# Changing an antibody Fv against an anti-sigma factor antagonist

Target, an anti-sigma factor antagonist: MEIEHRKDVKADIMTVKGRMDAITTAEFDKKIEEIIQQKGNTIIVDFSGLDYISSAGLRSILSASKKLKGKGGTIILTALKDVVRDVFEISGFSSILTIHESVEKALVEI

Starting Fv, numbered sequentially along each chain: VH: EVQLVESGGGLIQPGGSLRLSCVVSGFTVSSYAMSWIRQAPGKGLEWVSVIYKSGYIVYADSVKGRFTISRDSSQNTLYLQMNSLRAEDTAVYYCARVERGFTAWGQGTLVTVSS VL: DIQMTQSPSPLSASVGDRVTITCQASQDVFISLNWYQQKPGKAPKLLIHDASTLQAGVPSRFSGSGSGTDFTFTISSLQPEDIATYYCQQRFDSPWTFGGGTKVEIK

In silico complex, binder last:
């Protein structure tokens, strides 16, 4: 799993590539914590390069959402595809999390 | 009208094989996640397997390596190939369309595994 | 795997009674929790998805609440046609697991 991070005027943008599972979620969690410690409030996650997500990955995202909400912030997911989109739809994540087609659309909405 | 009709159940000896079919109408089998759920006589419901719209497949641990879910869009049919059958596989097998739950079910087909 | 524990099982009540069934998940499933009704000899029917959202055509006497690990299903005024077994089911993570069921009977 590879994570890239850039700051935009409106948000911190994370690009996640590869697989998000029990082995790799620690890297995601660490990056989320780093952004929060640097006073990041809105995090947009670009999942266009994410090929797979496990239940550990799902819990990691929901934990991050809970933590950000507690600080008046938010996490926004973008660009879900293939099996990742299927998992999010069936798990009911669209009723809990904000999901957009792209980073560009997410930036317009905030 | 949405309909799901299972077939292929019957009596089989342990170690045998059966193939279940679920013919769907009112929607395309590949346009939704599709699942098999089973219920042993007098018992509760047990999820067996799912095939997602993308074609990704998941099995319950109890059937992994023995059962194979598949679909055929040209025949609008979901399948369950069951190999190495055991007595504990005795159940009514339902097919179901998956959305935010099992939103449409067939009436089930009985599989009995007995010597 | 996420285990689902239902109670009570079984349950006897009179017509007109308020019936409450609880479901507890072994791990946080957020709101990804469904309720099904199964009448004898029939396939299950989805009544409630996402903990509290009624399926179309489901009578308003049925309701659900809860999030996380603790969920409640309520029939506000039990009717004779509500004799069935009720199942909760978590949809958060595969394997998708059901509770053991609650058989509701008229006494």

All structures and binding effects here were computed with a model, and none was measured.

## Variant 1: VH Y52F + VL I31N

With VH Y52F + VL I31N, the binder was predicted to bind less readily than the starting design, which remained the current lead. VH F52 lay against target D86 and I90 as the tyrosine had, but VL N31 gave up the isoleucine's contact with target I96. The salt bridge from VH K53 to target E89 also disappeared, while VL R91 picked up target S91. Putting a polar amide beside a hydrophobic residue may have been the cost, though neither change was tested alone.

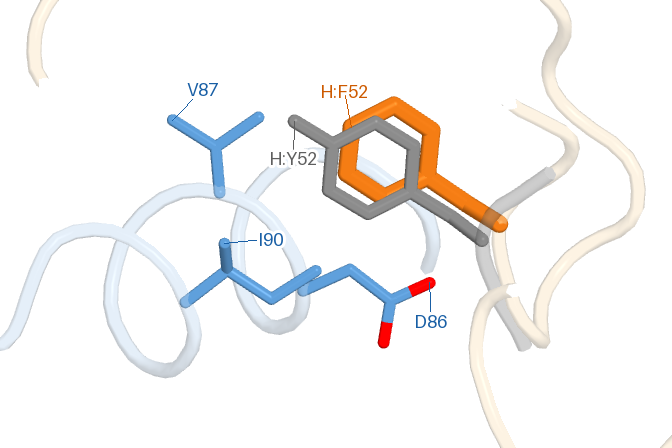
VH Y52F beside target D86, V87 and I90, with the old side chain in gray, the new one in orange and target residues in blue. Dashes in these pictures mark polar contacts in a single prediction; a bond that most other predictions lack is treated as absent in the text.

## Variant 2: VH Y52K + VL F30L

The VH Y52K + VL F30L variant was expected to bind far less strongly than the current lead. The model could not place it reliably, so there were no new contacts to read. Previously, VH Y52 in CDR-H2 had covered target D86 and I90, and VL F30 in CDR-L1 had met target L62. Lysine could in principle pair with the aspartate, but it probably made a poor substitute for a ring lying across the helix.

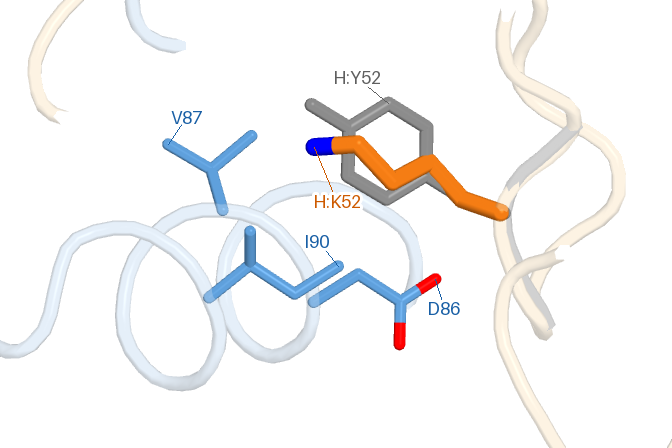
VH Y52K, overlaid on the earlier design's pose, with target D86, V87 and I90.

## Variant 3: VH Y52R + VL D28N

In the VH Y52R + VL D28N variant, the modelled interaction was greatly weakened, again without a trustworthy pose. VL D28 had bonded to target R59 through its backbone, which asparagine could also do. That made the arginine the likelier culprit, since it brought a charge to a position that had rested on nonpolar target I90.

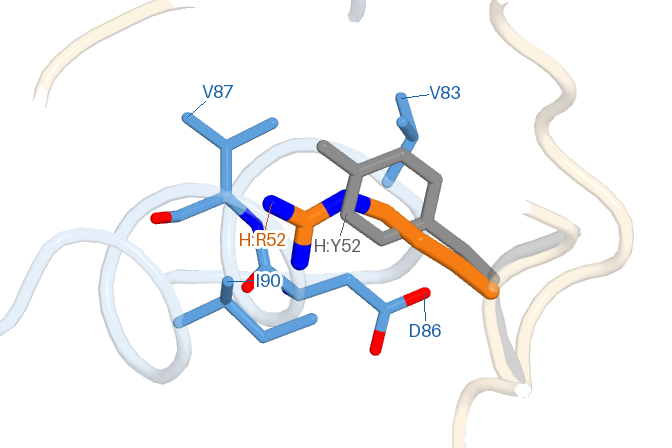
VH Y52R, superimposed on the earlier pose, with target V83, D86, V87 and I90.

## Variant 4: VL F30I + VL F92D

VL F30I + VL F92D was expected to lower affinity sharply. VL F92 in CDR-L3 had nestled against target L58, R59 and F93. The aspartate instead made a hydrogen bond to target S55 and a salt bridge to target R59, while VL I30 touched target R59 in place of L62. VH V98, VH R100 and VL Q27 also lost contacts. The new polar bonds apparently could not repay the lost hydrophobic packing.

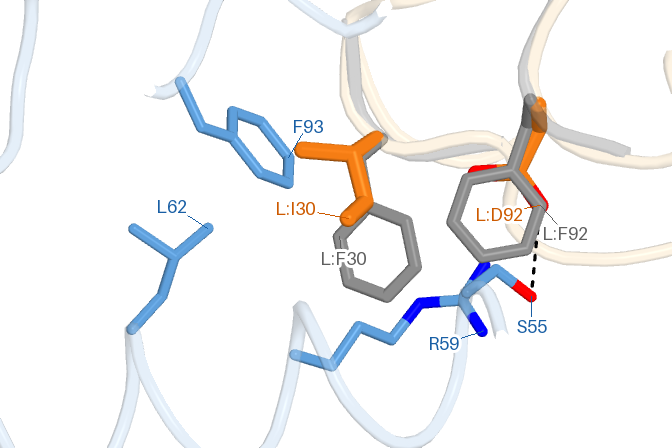
VL F92D and VL F30I near target S55, R59, L62 and F93, with the old binder overlaid on the new pose.

## Variant 5: VH Y52D + VL F92W

Carrying VH Y52D + VL F92W, the binder was predicted to bind much less readily, and no dependable complex emerged. In the current lead's geometry, VH D52 would have faced the like charge of target D86, and tryptophan might have crowded the site at target L58, R59 and F93. Either could have been responsible.

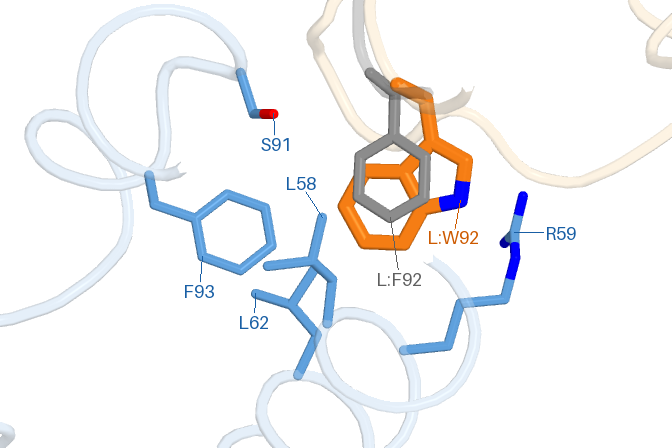
VL F92W, placed on the earlier pose, among target L58, R59, L62, S91 and F93.

## Variant 6: VH Y56A + VH R100L

The VH Y56A + VH R100L variant was computed to bind about as strongly as the current lead and was not kept. VH A56 still reached target V83 but no longer target Y52. In CDR-H3, VH L100 lost the arginine's hydrogen bond to target S94 and only grazed target E89, I90 and G92. Neither original side chain seemed essential, unless the two effects cancelled.

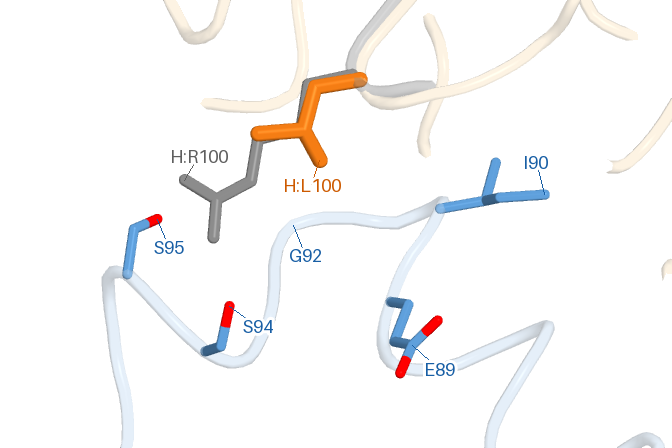
VH R100L near target E89, I90, G92, S94 and S95.

## Variant 7: VL R91S

In the VL R91S variant, the predicted interaction was strengthened, making it the current lead. The CDR-L3 arginine had pressed against target I90 and hydrogen-bonded to its backbone, whereas serine only brushed target I90 and S91. The contacts did not explain the gain. Possibly, fitting a bulky charge beside a hydrophobic residue had cost more than the bond returned.

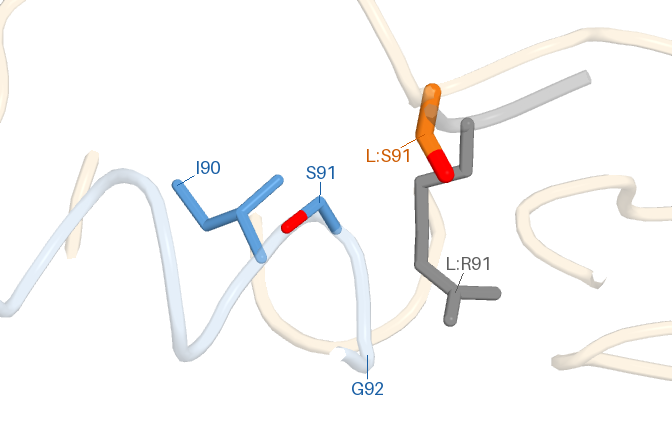
VL R91S beside target I90, S91 and G92.

## Variant 8: VL S94T + VL W96F

VL S94T + VL W96F was expected to raise affinity, and both changes joined the current lead. VL position 94 had no lasting target contact before or after. VL F96 sat against target I90 as the tryptophan had, and VL F30 gained a contact with target I96. The smaller CDR-L3 ring may have let the chain settle better, although an indirect effect of the threonine could not be excluded.

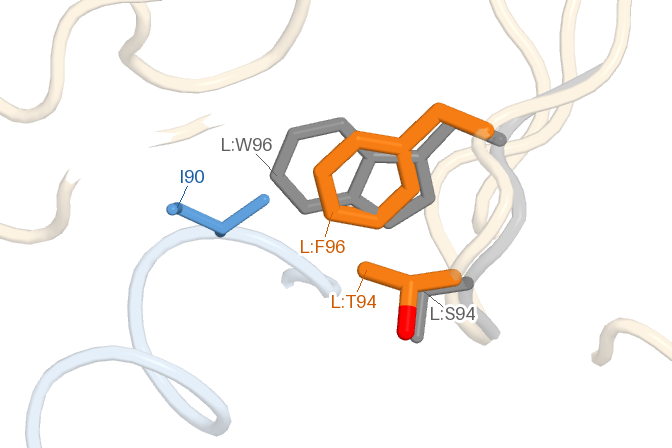
VL W96F and VL S94T with target I90.

## Variant 9: VL I31E

With VL I31E, the binder was predicted to bind less readily, so the change was dropped. In the current lead, VL I31 only skimmed target G92 and S95, and glutamate found no stable partner. Contacts also vanished between VH Y52 and target V83, VH R100 and target S94, and VL S32 and target S91. A carboxylate probably suited this uncharged patch poorly.

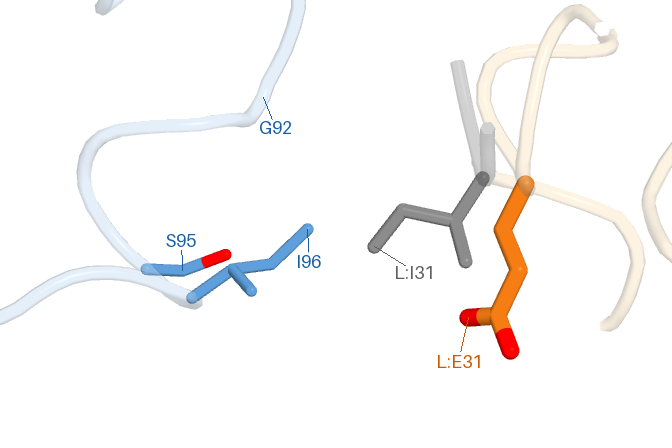
VL I31E near target G92, S95 and I96.

## Variant 10: VL D28E

The VL D28E variant was expected to bind about as strongly, and the current lead stood. The hydrogen bond to target R59 survived, and because it came from the binder's backbone, side-chain length plausibly mattered little. Nearby, VL I31 gained target I96 while VL F30 let go of target F93 and I96.

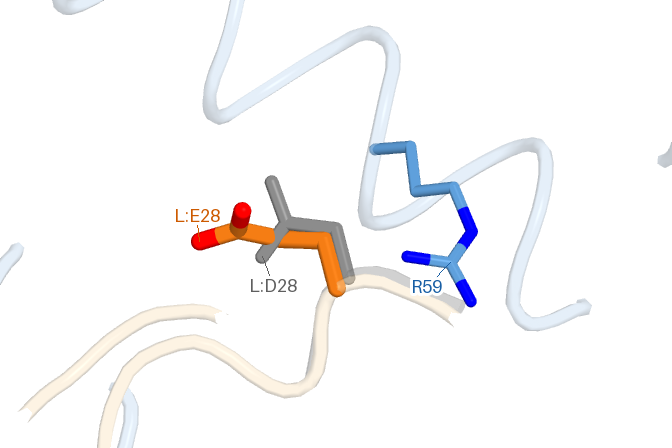
VL D28E beside target R59.

## Variant 11: VH S54R + VL D28H

In the VH S54R + VL D28H variant, the computed interaction was much weakened. VH S54 in CDR-H2 had held target D86 with both side-chain and backbone hydrogen bonds, which arginine traded for a salt bridge to target D82. VH Y52 shifted from target V83 to V87, and VL contacts around target S91 and F93 were rearranged. Since VL H28 kept the backbone bond to target R59, losing the compact serine seemed the more likely cause.

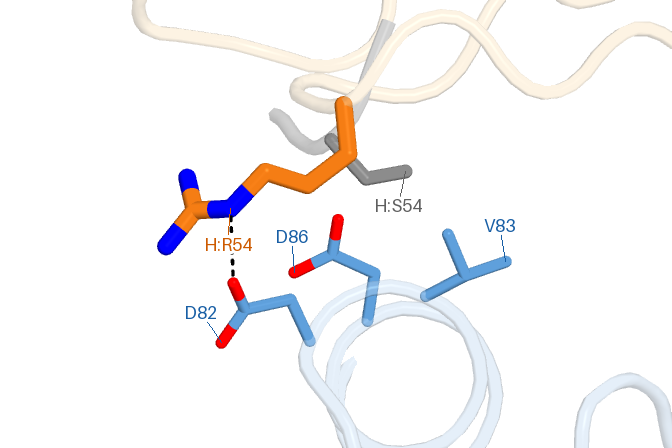
VH S54R with target D82, V83 and D86.

## Variant 12: VL F30Y + VL I31F

VL F30Y + VL I31F was expected to increase affinity, and this variant became the current lead. Where the isoleucine had made only glancing contact, VL F31 lay against target G92, F93 and I96. VL Y30 kept target L62 and F93, released I96 and added R59. VH R100 moved its hydrogen bonding from target E89 and S94 to the backbone of target G92. The neighbouring rings probably covered this hydrophobic surface more fully, but the credit belonged to the pair.

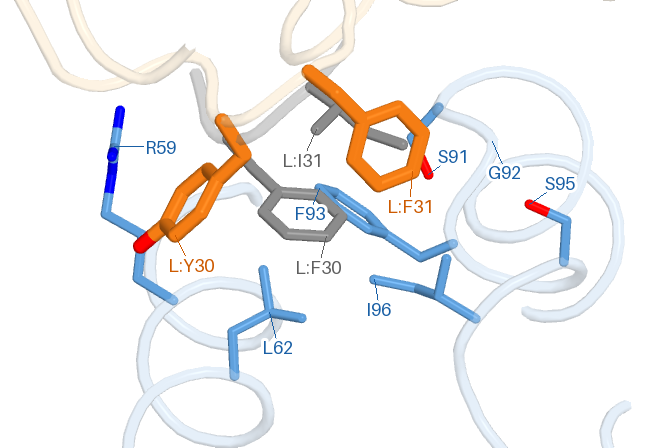
VL F30Y and VL I31F with target residues including R59, L62, G92, F93 and I96.

## Variant 13: VH K53R

Given VH K53R, the binder was predicted to bind much as before, and the lysine stayed. Arginine preserved the salt bridge to target E89 and added a salt bridge and a backbone hydrogen bond to target D86. It also approached target R85, where repulsion may have offset those gains.

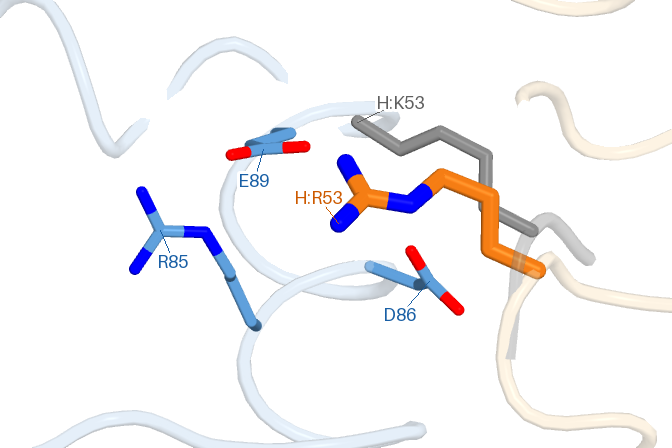
VH K53R beside target R85, D86 and E89.

## Variant 14: VH S54R + VL Y30Q

The VH S54R + VL Y30Q variant was modelled as binding far less strongly than the current lead. VH R54 again paired with target D82 and this time kept the backbone bond to target D86, but it lacked the serine's side-chain bond and sat near positive target R85. VL Q30 touched target L62 and I96, giving up R59 and F93. VH Y52 once more slid from target V83 to V87, which suggested that the arginine disturbed CDR-H2, though losing the CDR-L1 ring could also have hurt.

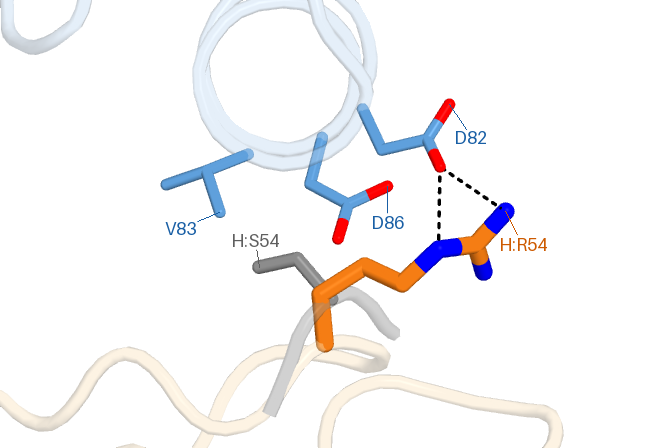
VH S54R near target D82, V83 and D86.

## Variant 15: VL S32G

In the VL S32G variant, the predicted interaction was weakened, so the serine was retained. Glycine lost the hydrogen bond to the backbone of target S91 and made no persistent contact. VL F31 no longer rested on target G92, VH R100 switched its bond from target G92 to I90, and VH Y52 lost target V83. The small hydroxyl probably helped keep the interface in register.

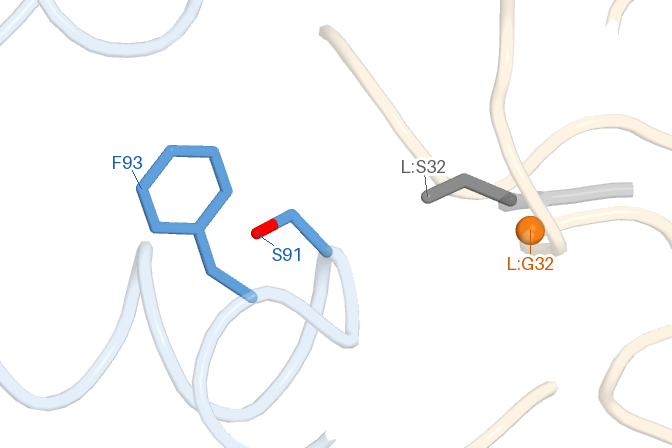
VL S32G with target S91 and F93.

## The resulting design

Variant 12 was the best overall, with a confidently modelled interface and far better predicted binding than the start. It carried VL F30Y + I31F + R91S + S94T + W96F, with VH unchanged.

Final sequence: VH: EVQLVESGGGLIQPGGSLRLSCVVSGFTVSSYAMSWIRQAPGKGLEWVSVIYKSGYIVYADSVKGRFTISRDSSQNTLYLQMNSLRAEDTAVYYCARVERGFTAWGQGTLVTVSS VL: DIQMTQSPSPLSASVGDRVTITCQASQDVYFSLNWYQQKPGKAPKLLIHDASTLQAGVPSRFSGSGSGTDFTFTISSLQPEDIATYYCQQSFDTPFTFGGGTKVEIK

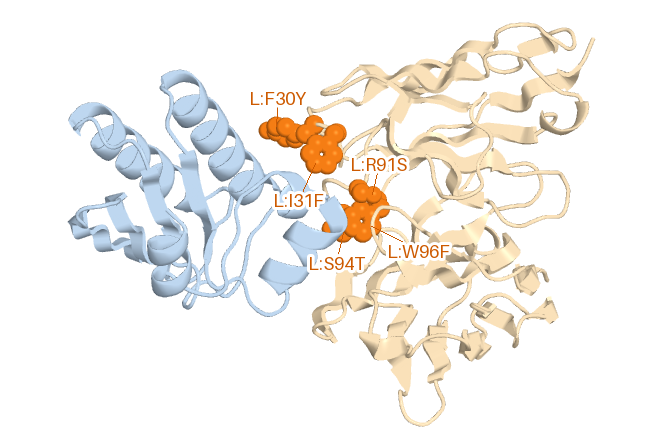
The whole final complex, with the target in pale blue, the binder in pale orange and side chains that differ from the start as orange spheres.

## What this target wanted from a binder

The predictions favored aromatic cover on two largely hydrophobic areas. VL Y30, F31 and F92 spread over target L58, L62, F93 and I96, while VH Y52, VH V98 and VL F96 surrounded target I90. Next to that isoleucine, a small serine at VL 91 was preferred to arginine.

Polar contacts framed these areas. VL S32 bonded to the backbone of target S91, and VH S54 to target D86, with only the former tested by a single change. Either lysine or arginine at VH 53 served for target E89, and VL 28, VH 56 and VH 100 showed some latitude.

The predictions argued against glutamate at VL 31 and glycine at VL 32. From paired changes only, they also disfavored a charge at VH 52 or VL 92, arginine at VH 54, and a nonaromatic residue at VL 30. No variant that added a salt bridge improved predicted binding, so the favored approach was to keep well-fitted rings and short hydrogen bonds in place of new charges.